Mutating an antibody Fv against a NIPSNAP domain-containing protein

The target is a NIPSNAP domain-containing protein from Gammaproteobacteria: MATYHLRRYFLASDDATIAYLDIWHAHVASLAALNIATEGFFTVAERPREIVALLRFAEGANPEQAICDYMASPGFTQDMVGFDMTQIKHVEVQTLSPSVGSPLT

The starting antibody Fv, with its heavy (H:) and light (L:) chains each numbered sequentially, is: VH: QVQLQESGPGLVKPSQTLSLTCSFSGFELNDELYALGWIRQPSGKGLEWLAHIMYSDYTLYNPSLKSRLTISKDTSKNQVSLKITSVTAADTAVYFCARIVMFSGSIDSWGQGTLVTVSS VL: DIQMTQSTSSLSASVGDRVTITCRASQSIGRYLNWYQQKPGKAVKLLIYWTDKLDSGVPSRFSGSGSGTDYTLTISSLQQEDFATYFCQQRGGNLITFGQGTKLEIK

Folding the sequences together gives this model.
């Protein structure tokens, strides 16, 4: 069974949120290059400056190592060019395991 | 304001274990934005990264020293600690606590440093 | 492991000079190159992160550039307070390594 991350990004401004949401289109491909699947990325209706992403890691992968490798990758670097990373004020992460019978495995 | 303050023994005898503590304030070590770690500088020499720890307890160690290093945290006390076993004169250095920005890999806050001397 | 080389260990210059300090990585590190200033008895200070971004409060006379393996820190008009040792640092391979430092001395 795979391990998942539920990731919440909290942005400092509406403009930064719009910019980072657009970057998530590129993140889907750059994460995939490191064998990290994006199950979805989302806006949050009652929190307009929050972006949520659900990631799936390969079986046997260490998610913390995989995210560190991703953040050191050329793909991540290219995605973030022109974005002020200080606009990301908080990144909350929950590590998830599929329950028996869950549609995601 | 971010503050990092090192505490260490000053003098350690060869073969003993060197223990360092960093007390931090002005931010929370509670997400993926930051890690806390240790960098040392022998007198008149360059900087050497030793280890860092994330909020999740994920740790990374300098491979050349990994067998002698243990980094840990106590979030209830806002402290990160480093132990170095079997010290020699080569471990004499100023030891800095450091906050690492994970997105850029930069160290945006450094403690003032604490001198540790390994001597008989 | 990625090695960082600062080929010049010591550099003499005068107030008002334009100074460049170079740093080379043993393999490509992309944008993951940071610069620090160290003065005796003072905390180490971040100057430039991610190749060319000024840290908050750093004077605009400091700038960074480079790509791939070759990086520079530039001080456009040297001030008295800029005499210090400068280190580059990388994290392009998850491990952190520093250059040996370049000491900038008054001429």

All structures and binding outcomes here are computational predictions, and none has been measured.

The first variant is L:R91F, in CDR-L3, where the arginine hydrogen bonds to the backbone of the target's Met71 (target residues carry no prefix). Predicted engagement with the target fades sharply. The phenylalanine finds no stable contact, and the bonds from L:Tyr32 to Thr77 and L:Asn94 to Asp69 disappear, although other contacts form. A ring with no hydrogen bond donor probably cannot stand in for the arginine. The starting design remains the running best.

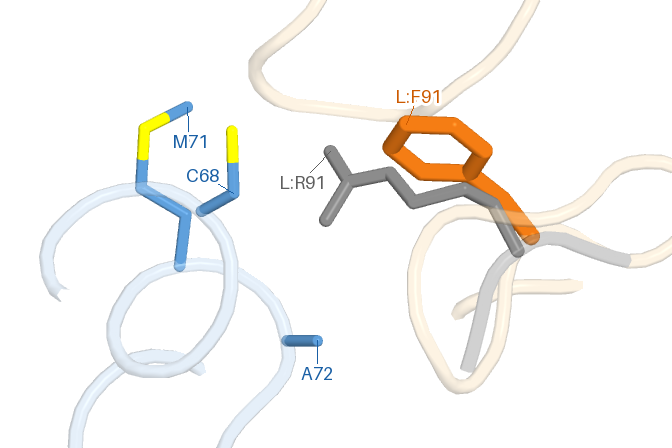
L:R91F beside Cys68, Met71 and Ala72, with the old side chain in gray, the new one in orange and target residues in blue. These views use one predicted model apiece and draw its polar contacts as dashes; the text follows the consensus of the predictions, so the two can differ.

H:Y58F removes the hydroxyl from a CDR-H2 tyrosine that lies against Glu64, Gln65 and Cys68 and hydrogen bonds to Gln65. According to the prediction, this variant binds better, and it becomes the running best. Phenylalanine keeps all three packing contacts without the bond, suggesting that the hydroxyl does not repay the cost of shedding its water.

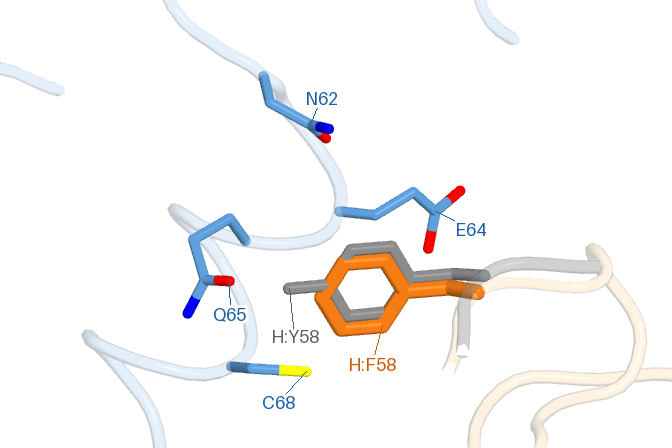
H:Y58F with target residues Asn62, Glu64, Gln65 and Cys68.

H:L33Q changes a CDR-H1 leucine that rests on Lys89 and His90, in a target strand. Modelled binding is severely impaired. No reliable pose emerges, so contacts cannot explain the loss, though a polar amide may be a poor substitute for a hydrophobic side chain here.

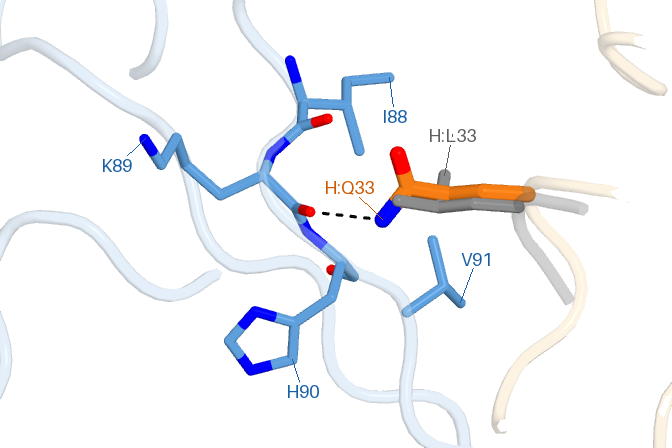
H:L33Q with target residues Ile88, Lys89, His90 and Val91.

L:G92A adds a methyl group to a CDR-L3 glycine with no lasting target contact. Predicted affinity holds steady, and the mutation is not kept. The alanine also stays out of contact, and H:Phe103 loses a contact with Val91 at no evident cost.

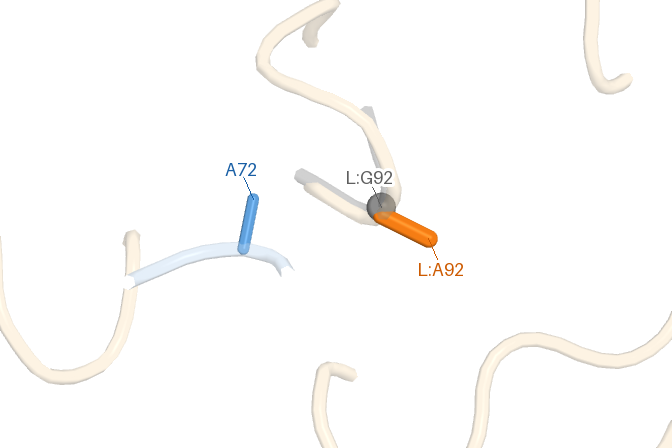
L:G92A near the target's Ala72.

H:F58H puts a smaller, more polar ring in place of the phenylalanine covering Glu64, Gln65 and Cys68. Here, computed binding gets worse. Histidine hydrogen bonds to Gln65 but lets go of Cys68. As with tyrosine, bonding to Gln65 seems less useful than laying a nonpolar ring on this helix.

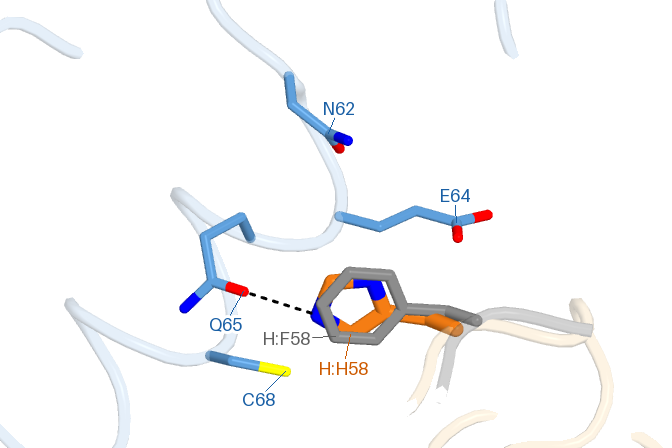
H:F58H with target residues Asn62, Glu64, Gln65 and Cys68.

H:F58E replaces that same phenylalanine with a negatively charged side chain. The variant's engagement is expected to fade steeply. Glutamate touches only Gln65, and several heavy chain contacts with the target strand are lost. Losing the ring probably hurts, and repulsion from Glu64 may add to the damage. H:Phe58 stays.

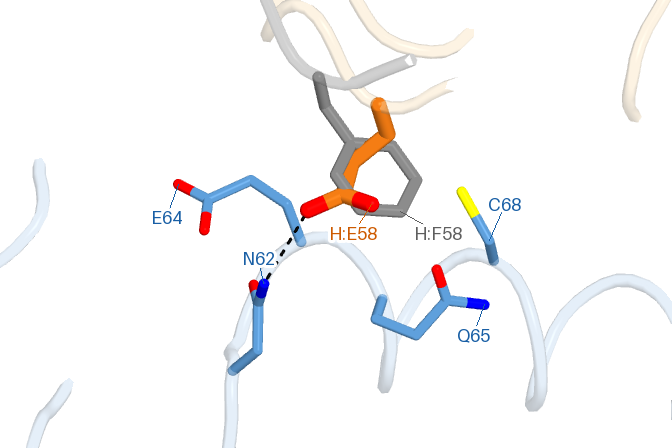
H:F58E with target residues Asn62, Glu64, Gln65 and Cys68.

L:G93T enlarges a CDR-L3 glycine that only grazes Ala72. According to the prediction, the variant binds about as well as the running best, which is retained. Threonine also just brushes Ala72, so its added atoms apparently find little to do.

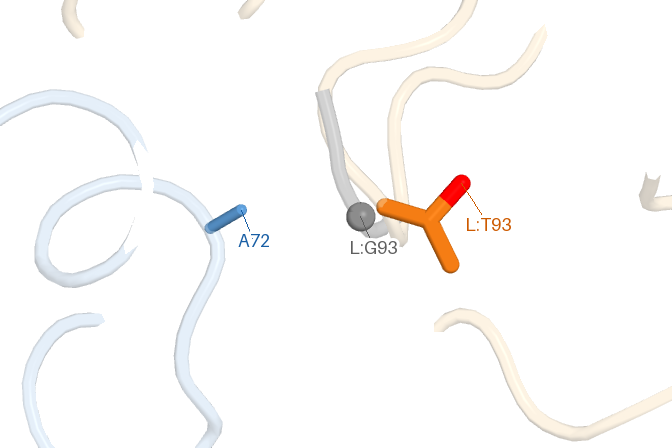
L:G93T near the target's Ala72.

L:R91Y swaps the arginine bonded to the Met71 backbone for tyrosine. Predicted binding is badly impaired, and the pose is too uncertain to read contacts from. With both aromatic replacements faring poorly, the site probably depends on arginine's flexible reach and hydrogen-donating tip.

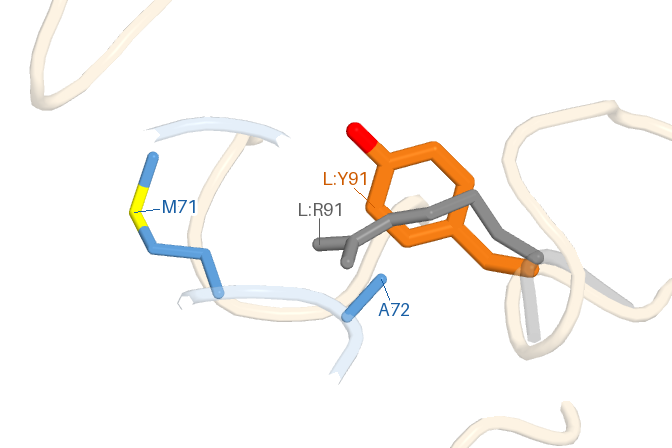
L:R91Y laid onto the earlier design's pose, with target residues Met71 and Ala72.

L:Y32N shrinks a CDR-L1 tyrosine that touches Ala72 and hydrogen bonds to Thr77 and the Met71 backbone. Computed affinity goes up substantially, and this variant, which also carries H:Y58F, becomes the running best. Asparagine bonds to and sits against Thr77, giving up the other contacts. Meanwhile, H:Met54 gains contact with Cys68, H:Met102 with Met71 and H:Phe103 with Met80, while CDR-H1 loses some packing on the strand. Removing the bulky ring may let the heavy chain settle more closely onto the target's hydrophobic helical surface.

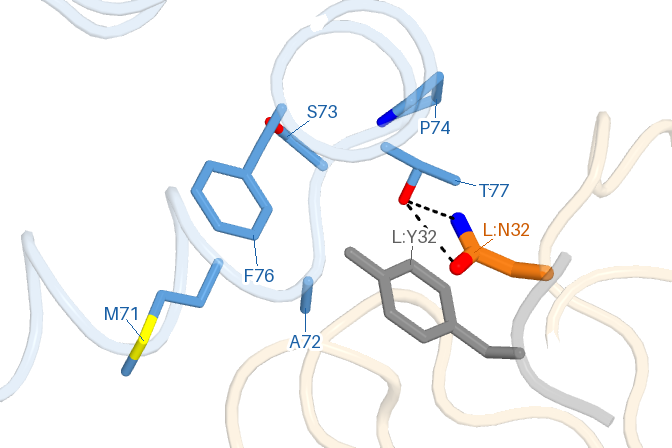
L:Y32N with target residues Met71, Ala72, Phe76 and Thr77.

H:L33W enlarges the CDR-H1 leucine, which in the new running best nestles against Ile88 and Val91. With this mutation, modelled binding gets much worse. Tryptophan touches Met85 and Ile88, while H:Ser104 and L:Tyr49 lose Met85 and H:Met54 loses Cys68. The large indole plausibly disturbs the surrounding fit, so hydrophobicity alone seems insufficient.

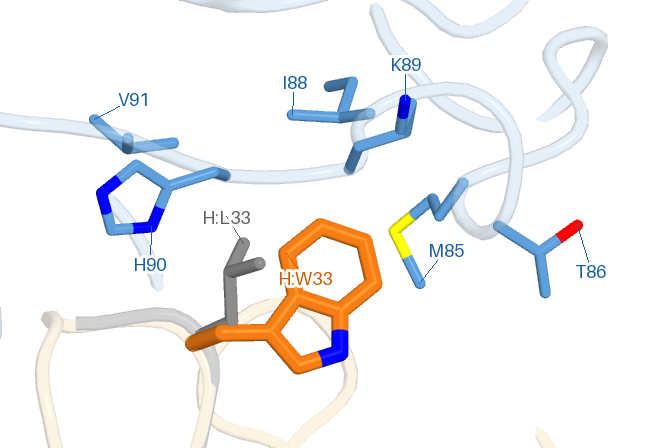
H:L33W with target residues including Met85, Ile88 and Val91.

H:N30D adds a negative charge at a CDR-H1 position that skims His90. Predicted engagement remains steady, and the mutation is left behind. Aspartate is similar in size and makes the same marginal contact, which may be why the charge matters little.

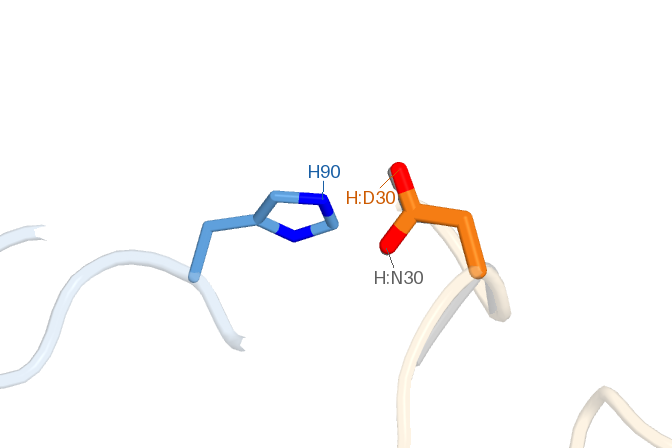
H:N30D near the target's His90.

H:N30Y replaces the same asparagine beside His90 with a large aromatic residue. The prediction has this variant binding worse than the running best. Tyrosine both presses against and hydrogen bonds to His90, but packing is lost between H:Met102 and Met71 and between L:Asn32 and Thr77. A gain at the edge appears to cost a better fit on the helices.

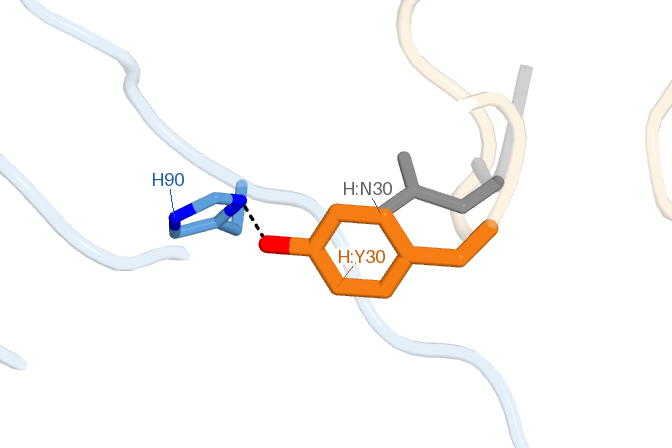
H:N30Y near the target's His90.

L:G92A returns, now on the design containing L:Asn32, where the glycine still has no stable contact. Modelled binding is preserved, and glycine stays. Alanine lightly brushes Ala72, and packing on Thr77 passes from L:Asn32 to L:Arg31, apparently an even trade.

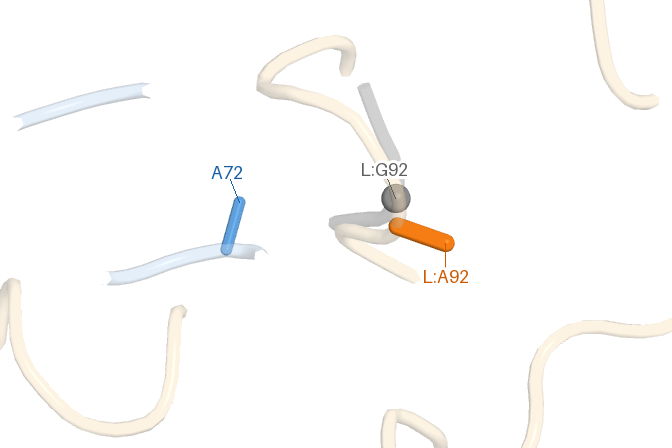
L:G92A with the target's Ala72.

L:R31H changes a CDR-L1 arginine that leans on Val81. Expected affinity holds steady, leaving the running best unchanged. Histidine touches Val81 too, so this contact does not seem to need arginine's length or charge.

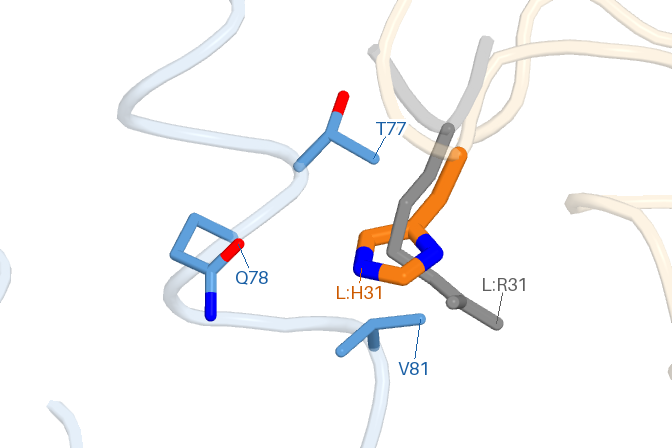
L:R31H with target residues Thr77, Gln78 and Val81.

H:L33V shortens the leucine that contacts Ile88 and Val91. In this case, predicted binding gets far worse. Valine touches His90 instead. Other heavy chain residues gain strand contacts, but H:Ser56 loses its bond to Glu64, H:Met102 loses Met71 and H:Phe103 loses Met80. Taken with glutamine and tryptophan, this suggests a need for leucine's particular size and shape as well as its nonpolar character.

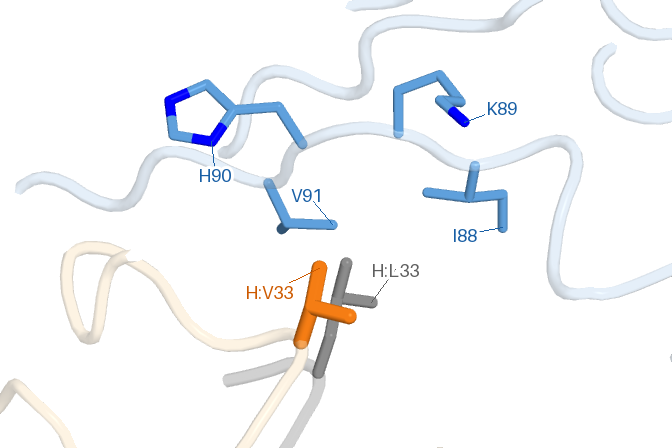
H:L33V with target residues Ile88, Lys89, His90 and Val91.

L:R31W puts an indole in place of the arginine on Val81. Computed engagement remains about level, and arginine is retained. Tryptophan keeps the Val81 contact, while L:Asn32 loses its hold on Thr77. That loss costs little, hinting that L:Y32N helps more by removing tyrosine than through asparagine's own contacts.

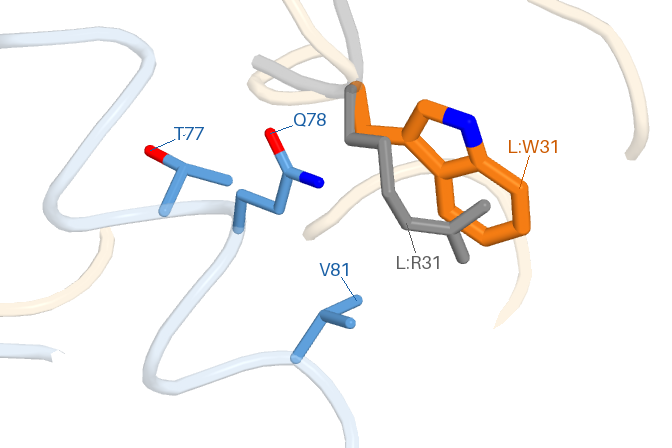
L:R31W with target residues Thr77, Gln78 and Val81.

L:Y49V trims a framework tyrosine that touches Met85. According to the prediction, the variant binds much like the running best, and it is not adopted. Valine makes no steady contact, H:Ser104 loses Met85, and two light chain interactions with Val81 go, while H:Leu33 gains Lys89. The contacts do not explain why these losses are tolerated.

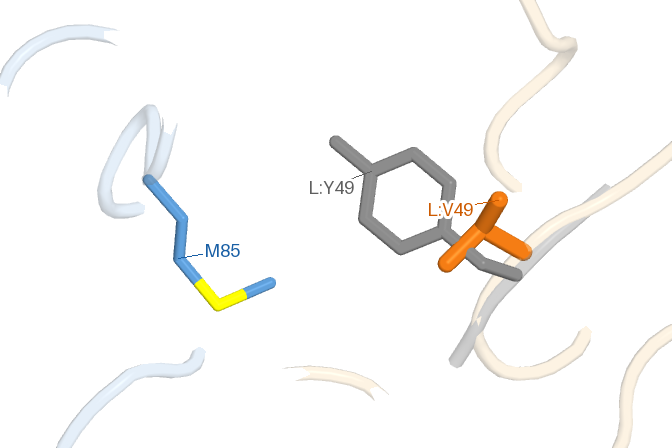
L:Y49V near the target's Met85.

L:N94M replaces a CDR-L3 asparagine that sits against Cys68 and hydrogen bonds to Asp69. Predicted affinity goes down. Methionine touches both residues but loses the bond, and H:Met54 slips off Cys68. The charged Asp69 probably prefers an amide donor to a nonpolar neighbor.

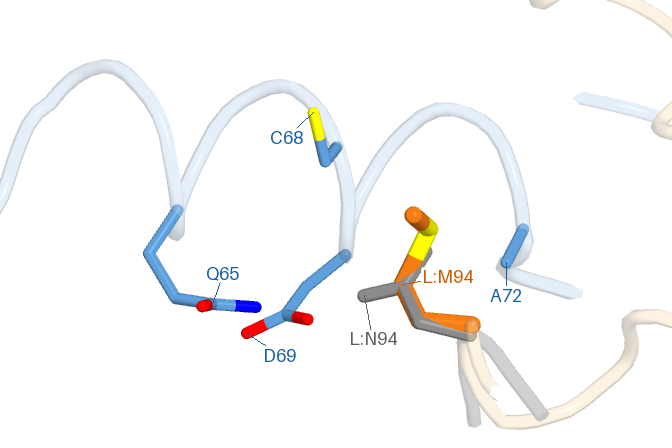
L:N94M with target residues Gln65, Cys68, Asp69 and Ala72.

The best design overall carries H:Y58F and L:Y32N and is predicted to bind far better than the start, in a confidently modelled pose: VH: QVQLQESGPGLVKPSQTLSLTCSFSGFELNDELYALGWIRQPSGKGLEWLAHIMYSDFTLYNPSLKSRLTISKDTSKNQVSLKITSVTAADTAVYFCARIVMFSGSIDSWGQGTLVTVSS VL: DIQMTQSTSSLSASVGDRVTITCRASQSIGRNLNWYQQKPGKAVKLLIYWTDKLDSGVPSRFSGSGSGTDYTLTISSLQQEDFATYFCQQRGGNLITFGQGTKLEIK

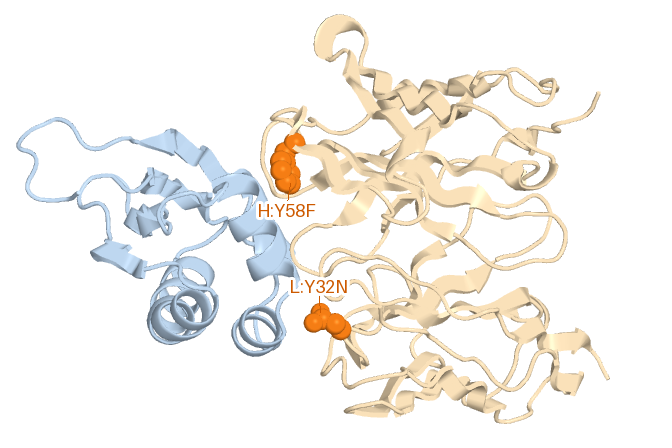
The final complex, with the target in pale blue, the binder in pale orange and the side chains changed by H:Y58F and L:Y32N as orange spheres.

The predictions favor a binder that fits closely onto the target's hydrophobic patch of Met71, Phe76, Met80, Met85 and Ile88. H:Phe103 touches all of these, although no variant tests it directly. Around it, they favor leucine at H:33 against Ile88 and Val91, a nonpolar aromatic ring at H:58 over Glu64, Gln65 and Cys68, and a compact asparagine over tyrosine at L:32. They also favor two hydrogen bond donors: arginine at L:91 for the Met71 backbone and asparagine at L:94 for Asp69.

Positions L:31, L:49, L:92 and L:93 tolerate the mutations tried without predicted gain. The changes to avoid, on these predictions, are aromatic rings at L:91, polar or charged replacements at H:58, a larger, smaller or polar residue at H:33, methionine at L:94, and bulk at H:30 that gains an edge contact while loosening the packing on the helices.